# Reading a nanobody interface, side chain by side chain

The starting design is a nanobody with no dependable predicted position on its target, a carboxypeptidase regulatory-like domain-containing protein from Betaproteobacteria.

Target: MSRRRVLLQAALGAAMLCLAPKDAAQPFMGQTVPVQGQLVSRNQGPVPGLTVFLLHPMLGRSMPSITDQYGRFGWVAIPLRPEAYFLEIYWGPNLVYRQAVQVMQPLTIAPIFL

Starting nanobody: QVQLQESGGGLVQPGGSLRLSCAASGRISGVYSTSWFRQAPGKEREFVAVALRFNDKTFYADSVQGRFTVSRDDAKNTVYLQMNSLKPEDTAVYYCAIREFGSSNRFRTYWGQGTQVTVSA

Co-folded model of the target and the binder:
């Protein structure tokens, strides 16, 4: 039983204790911010078609963002959390990059060179 | 190592078409993409088109979207660039490139020698 669920029914209180992503939606959701970035290759042009996730240790994996023709990726609404996210980049099924990132405000991740 | 040879360039009138070919030879493993770039005199080399190997998706620079099409013939180890509705602004040396994703999680690029495309009345 969570007091936070009761608070969200009454007045929308603080975010719930971290639950698995398949649990029912939190009655109270914390704030979200946009996150974006770009994959680049030195002197080789953009890096399209790779799949990027933000993985939160408790909230799970974001929706996939697939890099565009200029290597850009992003999300409009990533929850603000004190825990670090892991930025993960996939070439097909293969993890090719992982970096811890803090999402404490709207974030433009520094260009990632592959 | 990989060697690339472009062909199919030439002189064409505005509105015309050309098909460029890029034949690859040598050992190729871990290919991420095959792409086309171009360089006009006095300008930086610019991205034109790319075909991803692993999912067959293609991407184009805004300036050529809808006019150029990249395709691949795996039996001939050849990539093509079909260029339609050519404009004088498309005049450049066209280069093909293969990007290999190596064991250090870094791209390595092999470049062809280039083929001249000239669009003029």

Every structure and ranking here comes from computer prediction, and none from measurement. Each trial mutates the running best and is compared with it. Residues are numbered sequentially along each chain, without an antibody numbering scheme, and belong to the nanobody unless assigned to the target.

## Across the binding loops

Trial 1. What happens when phenylalanine 107, in CDR3, changes to leucine?

Result: The design ranks far higher and becomes the running best. A credible pose emerges, with Leu107 against the target's Val47 and Leu114. Leucine suits these greasy neighbors, though without a starting pose its advantage is hard to explain.

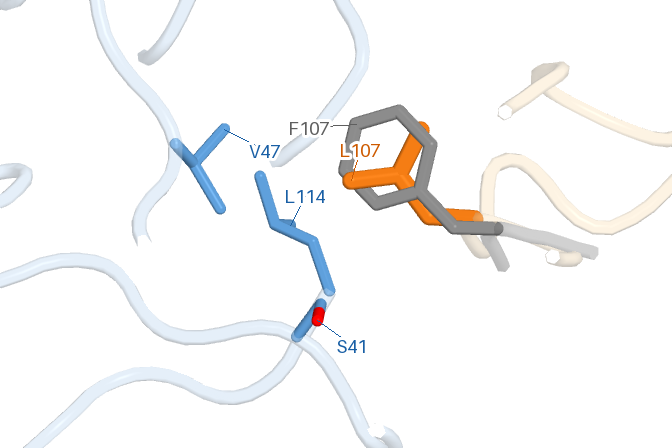
Phenylalanine 107 to leucine, old side chain gray and new orange, with target Ser41, Val47 and Leu114 in blue. Each close-up shows one of several predicted models, with close polar atoms joined by dashes; the text counts only contacts that most of the models share.

Trial 2. How does phenylalanine 59 to alanine, in CDR2, fare?

Result: It ranks far lower. The ring lies against the target's Pro48, Gly49 and Gln69, and with alanine the pose becomes uncertain. A methyl group probably cannot cover that stretch of loop.

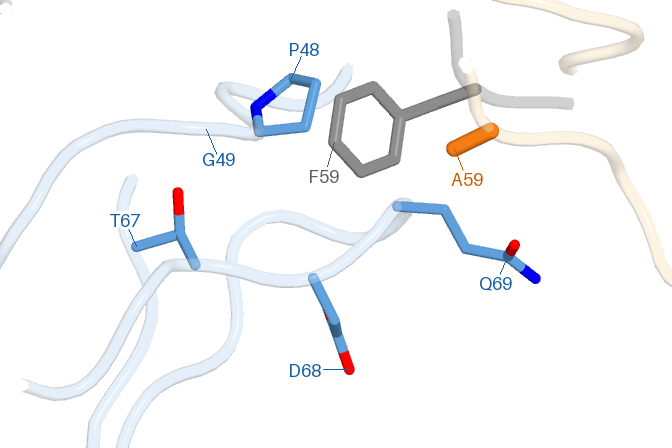
Phenylalanine 59 to alanine, with target Pro48, Gly49 and Gln69.

Trial 3. What does glycine 30 to arginine do in CDR1?

Result: This ranks higher and is carried forward. Glycine only grazes the target's Trp91, while arginine rests against it. A long, positively charged side chain can pair well with an aromatic face, which may explain the gain.

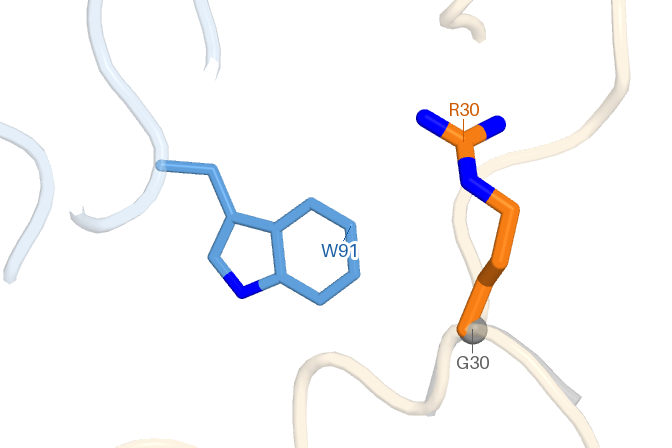
Glycine 30 to arginine, with target Trp91.

Trial 4. What about arginine 53 to serine, leucine 107 to phenylalanine and threonine 109 to glycine together?

Result: The trio ranks higher and becomes the running best. CDR2's position 53 makes no lasting contact either way, and the restored Phe107 meets the target's Ser41, Val47 and Leu114, as leucine does. Thr109 touches and hydrogen-bonds to the target's Gln44; Gly109 bonds to it through the backbone. No single mutation can take the credit, but phenylalanine evidently fits at 107 in this setting.

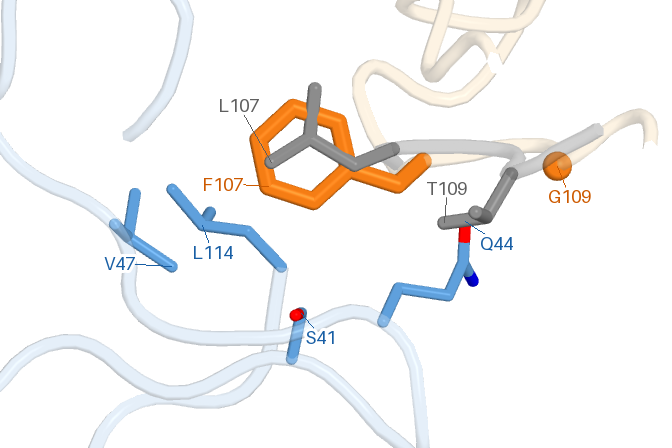
Leucine 107 to phenylalanine and threonine 109 to glycine, with target Ser41, Gln44, Val47 and Leu114.

## CDR2 and CDR3 around the target's loops

Trial 5. Where do phenylalanine 54 to isoleucine and arginine 99 to methionine leave the design?

Result: It ranks far lower. Phe54 spans the target's Leu50, Trp91 and Gly92, whereas isoleucine reaches only Trp91. Arg99 hydrogen-bonds to the target's Ser41 and the backbone of Gln44, Gly45 and Pro46. Methionine still touches that loop but cannot donate those bonds. Either loss could matter.

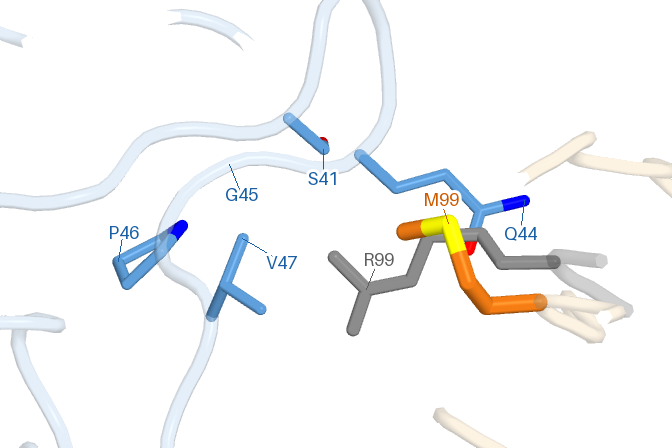
Arginine 99 to methionine, with target Ser41, Gln44, Gly45 and Pro46.

Trial 6. What follows from aspartate 56 to glycine with glutamate 100 to glutamine?

Result: The pair ranks higher, and both mutations are kept. Neither position, in CDR2 and CDR3 respectively, holds a steady target contact before or after. Removing negative charge might help, but the contacts offer no explanation.

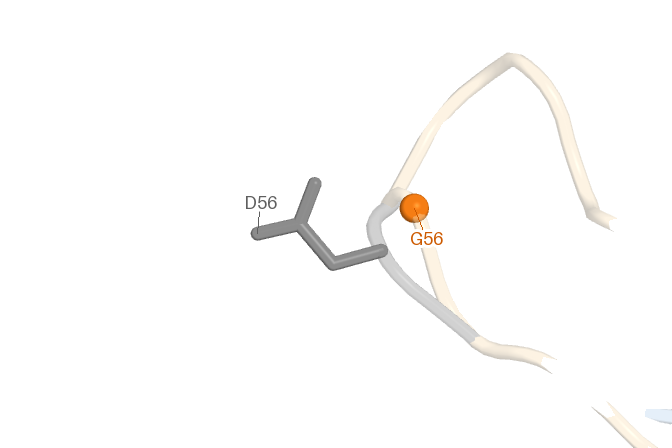
Aspartate 56 to glycine, with no target residue near enough to draw.

Trial 7. How do tyrosine 32 to arginine, leucine 52 to methionine and asparagine 105 to leucine work together?

Result: They rank far lower, with no reliable pose. In the running best, Tyr32 touches the target's Val47 and Leu50 and hydrogen-bonds to its Pro48 backbone. Leu52 covers the target's Pro48 and Gly49, and Asn105 meets its Val96. Placing a charge beside the greasy residues is a plausible cause, though not an isolated one.

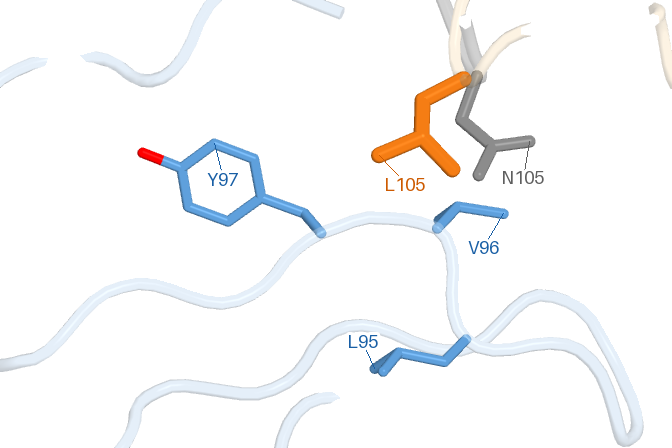
Asparagine 105 to leucine, with target Leu95, Val96 and Tyr97.

## Around the target's Trp91

Trial 8. What comes of arginine 30 to tyrosine?

Result: The variant ranks far lower. Tyrosine only skims the target's Trp91, and the backbone hydrogen bonds from Tyr60 to the target's Gln69 and from Gly109 to its Gln44 disappear. A stiff ring seems unable to settle where arginine does.

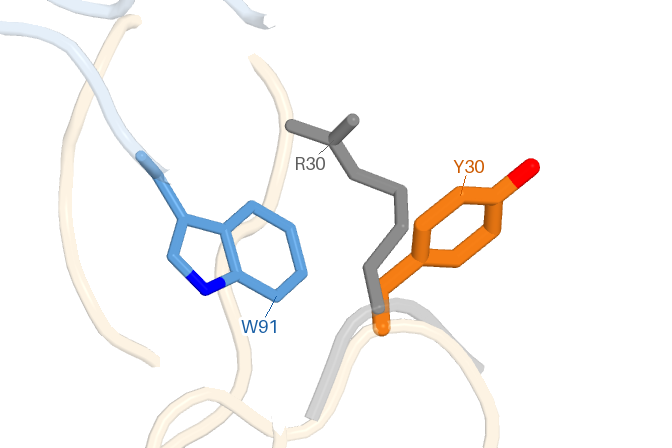
Arginine 30 to tyrosine, with target Trp91.

Trial 9. What is the effect of phenylalanine 101 to tyrosine, in CDR3?

Result: With one added hydroxyl, the design ranks far lower. Phe101 sits among the target's Trp91, Val96 and Leu114. Tyrosine loses Leu114, and Arg99 loses its bonds to the target's Ser41, Gln44 and Gly45. The polar tip may fit this hydrophobic patch poorly and shift CDR3.

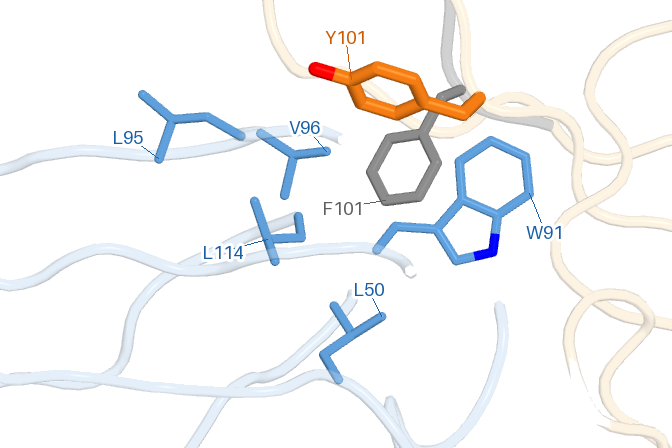
Phenylalanine 101 to tyrosine, with target Trp91, Val96 and Leu114.

Trial 10. And phenylalanine 101 to leucine?

Result: Leucine ranks lower, a milder drop than tyrosine's. It keeps the target's Trp91 and Val96 but trades Leu114 for Asn94, while Tyr60 and Asp62 lose their bonds to the target's Gln69. Both substitutions give up Leu114, suggesting that phenylalanine's shape matters along with its greasiness.

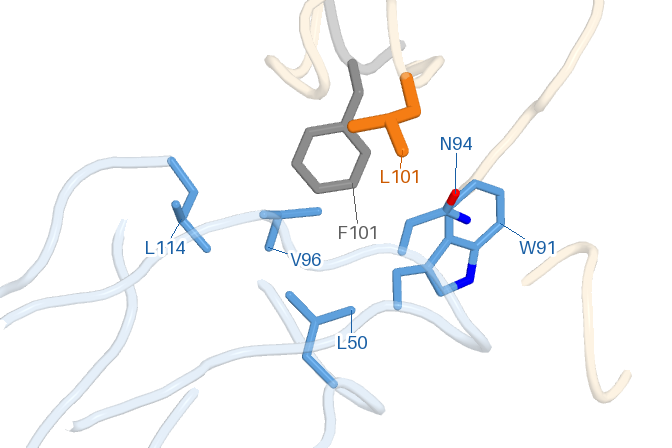
Phenylalanine 101 to leucine, with target Trp91, Asn94, Val96 and Leu114.

Trial 11. How does the design respond to tyrosine 32 to alanine, phenylalanine 59 to tryptophan and phenylalanine 107 to tryptophan?

Result: It ranks far lower and cannot be placed with confidence. Alanine removes the ring and hydroxyl that engage the target's Val47, Pro48 and Leu50. The tryptophans may also crowd the target, near Pro48 for position 59 and Leu114 for 107. These effects cannot be separated.

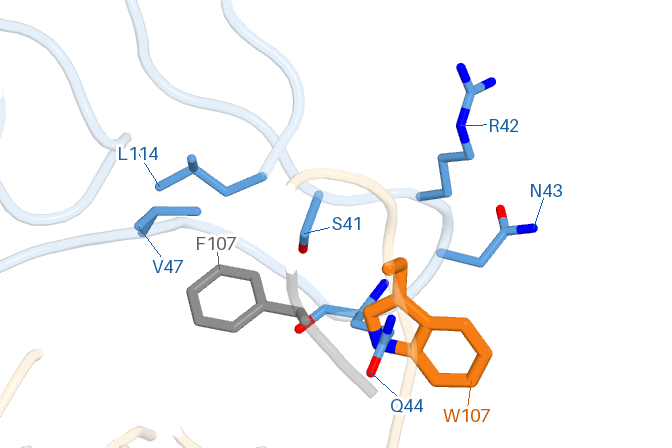
Phenylalanine 107 to tryptophan, overlaid on the earlier design's pose, with target Ser41, Val47 and Leu114.

Trial 12. What does arginine 30 to leucine bring?

Result: Leucine ranks far lower, and the pose is no longer trustworthy. Since glycine and tyrosine also trail arginine, the contact with the target's Trp91 probably depends on reach, positive charge or both.

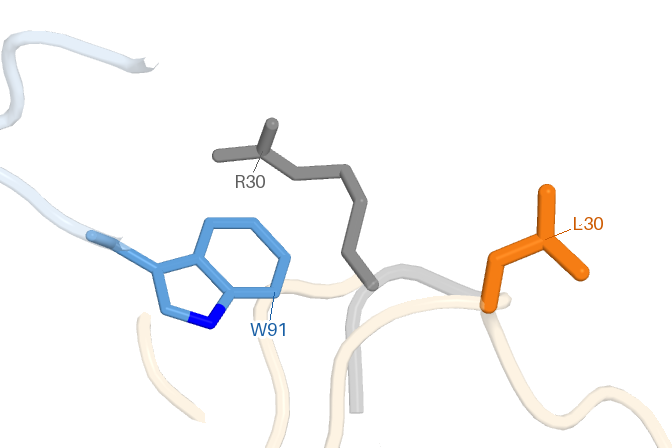
Arginine 30 to leucine, overlaid on the earlier design's pose, with target Trp91.

## Along the target's Ser41 to Leu50 stretch

Trial 13. What happens with phenylalanine 59 to aspartate plus arginine 99 to leucine?

Result: The pair ranks far lower, without a settled pose. Aspartate replaces the ring on the target's Pro48 with a small charged group, and leucine cannot make arginine's hydrogen bonds to the target's Ser41 loop. Both are likely liabilities.

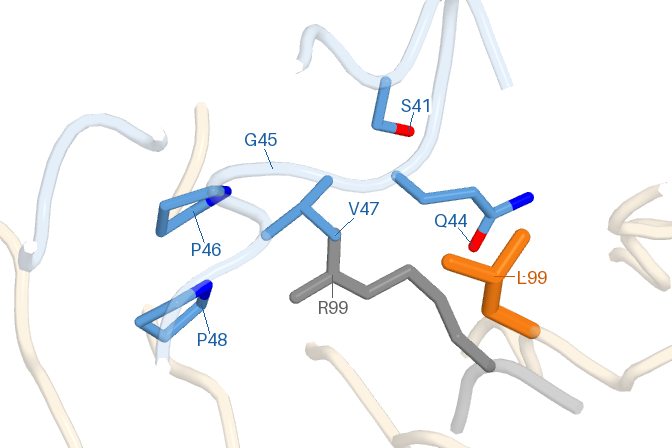
Arginine 99 to leucine, with target Ser41, Gln44, Gly45 and Pro46.

Trial 14. How do phenylalanine 54 to leucine, phenylalanine 59 to methionine and phenylalanine 107 to isoleucine compare?

Result: Together they rank lower. Met59 and Ile107 keep the target partners of the rings they replace, but Leu54 holds only the target's Trp91, losing Leu50 and Gly92. Greasy substitutes appear to preserve the pose while filling it less well.

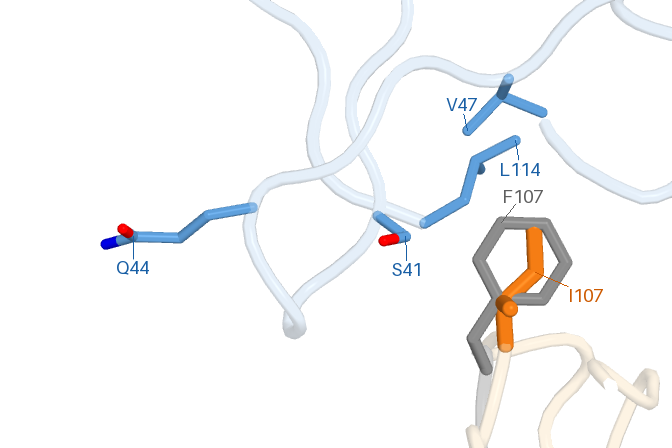
Phenylalanine 107 to isoleucine, with target Ser41, Val47 and Leu114.

Trial 15. What about tyrosine 32 to leucine alone?

Result: This ranks far lower, and no convincing pose remains. Leucine could in principle suit the target's Val47 and Leu50, but it lacks tyrosine's flat ring and the hydroxyl that can bond to the Pro48 backbone. Hydrophobicity alone seems insufficient.

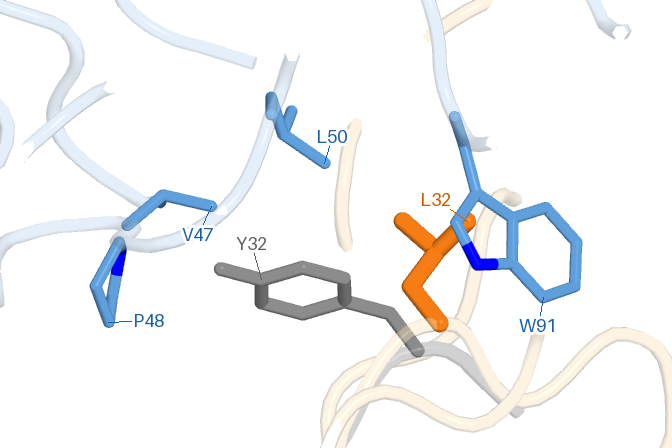
Tyrosine 32 to leucine, with target Val47, Pro48 and Leu50.

Trial 16. How does leucine 52 to asparagine turn out?

Result: Asparagine ranks far lower. It gains a hydrogen bond to the target's Pro48 backbone but gives up leucine's close fit over Pro48 and Gly49, and Phe101 slips off the target's Leu114. The new bond apparently does not repay the lost nonpolar cover.

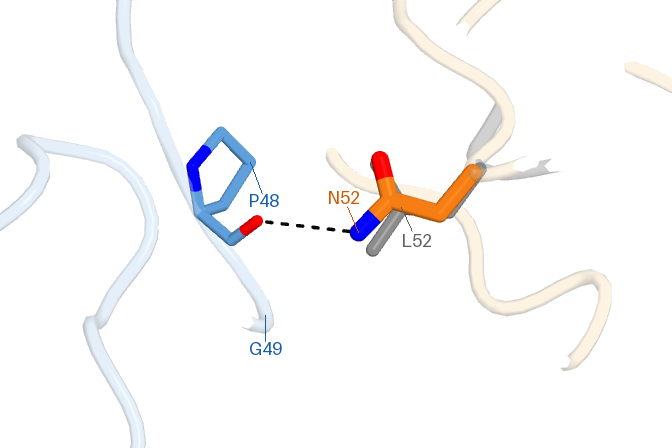
Leucine 52 to asparagine, with target Pro48 and Gly49.

## The CDR3 and CDR2 flanks

Trial 17. What do asparagine 105 to aspartate and phenylalanine 107 to arginine do?

Result: The design ranks far lower, its placement now doubtful. Asn105 lies by the target's Val96, and Phe107 by its Val47 and Leu114. Both mutations bring charge to hydrophobic surface, where shedding water is probably costly.

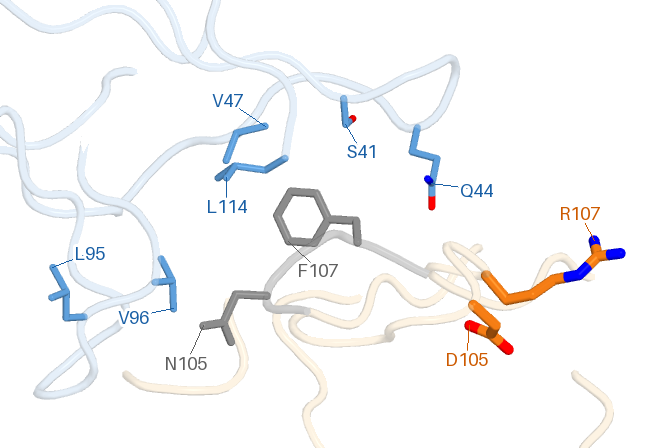
Asparagine 105 to aspartate and phenylalanine 107 to arginine, overlaid on the earlier design's pose, with target Val47, Val96 and Leu114.

Trial 18. Where does phenylalanine 59 to leucine land?

Result: It ranks lower. Leucine still meets the target's Pro48 and Gln69, but Tyr60 loses its backbone bond to that glutamine and Phe54 leaves the target's Trp91. Taken with the alanine result, this suggests that bulk helps and a phenyl ring fits better still.

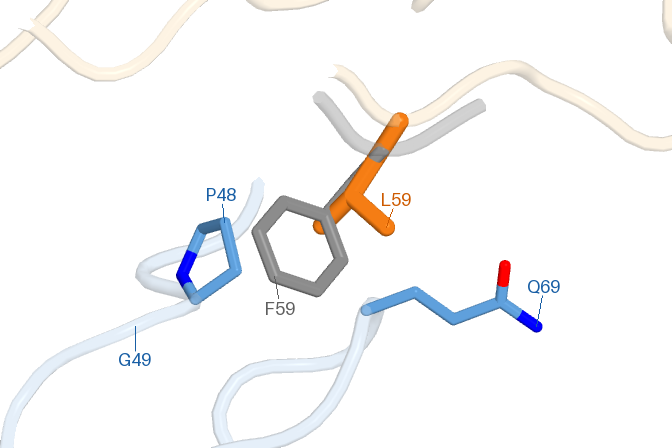
Phenylalanine 59 to leucine, with target Pro48, Gly49 and Gln69.

Trial 19. What is the outcome of tyrosine 32 to phenylalanine, phenylalanine 54 to leucine and arginine 108 to lysine?

Result: The combination ranks lower. Phe32 keeps the target's Val47 and Leu50 and adds Trp91, but loses the Pro48 hydrogen bond. Leu54 again reaches only Trp91, and CDR3's position 108 just brushes the target's Gln44 either way. The losses at 32 and 54 are the likelier causes.

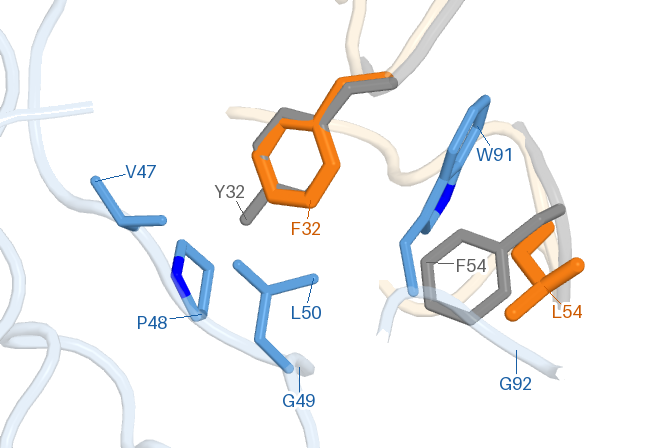
Tyrosine 32 to phenylalanine and phenylalanine 54 to leucine, with target Val47, Pro48, Leu50, Trp91 and Gly92.

## What this target wants

The best design overall comes from trial 6. It ranks far higher than the start and has a confidently predicted interface. It carries Arg30, Ser53, Gly56, Gln100 and Gly109, with position 107 back at phenylalanine.

Final nanobody: QVQLQESGGGLVQPGGSLRLSCAASGRISRVYSTSWFRQAPGKEREFVAVALSFNGKTFYADSVQGRFTVSRDDAKNTVYLQMNSLKPEDTAVYYCAIRQFGSSNRFRGYWGQGTQVTVSA

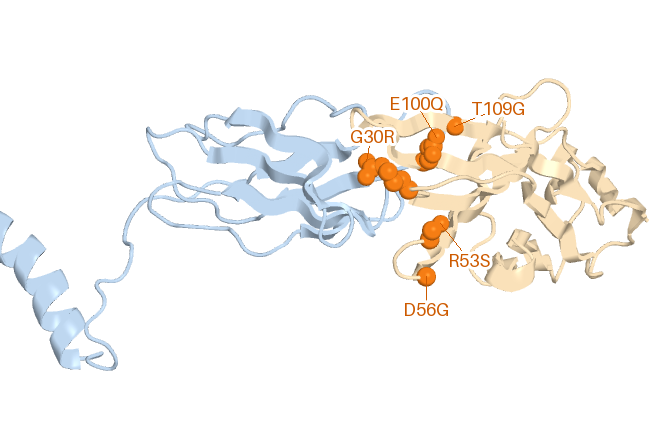
The final complex, target pale blue and nanobody pale orange, with side chains that differ from the start as orange spheres.

The predictions favor nonpolar cover over the target's Val47 to Leu50 stretch and its Trp91, Val96 and Leu114 patch. Single mutations support tyrosine at 32, leucine at 52, phenylalanine at 59 and 101, and arginine at 30 against the target's Trp91. Position 107 accepts leucine or phenylalanine, depending on context.

Combined mutations suggest, less firmly, keeping phenylalanine at 54 and arginine at 99, which bonds to the target's Ser41 loop. The framework contributes too, with Phe37 and Phe47 against that loop, and Tyr60 and Asp62 bonding to the target's Gln69.

The predictions disfavor shrinking the rings at 32, 59 and 101, adding polar groups at 52 or 101, and probably placing charge against the hydrophobic patches. Even an extra hydrogen bond can be a poor trade when a snug nonpolar contact is the price.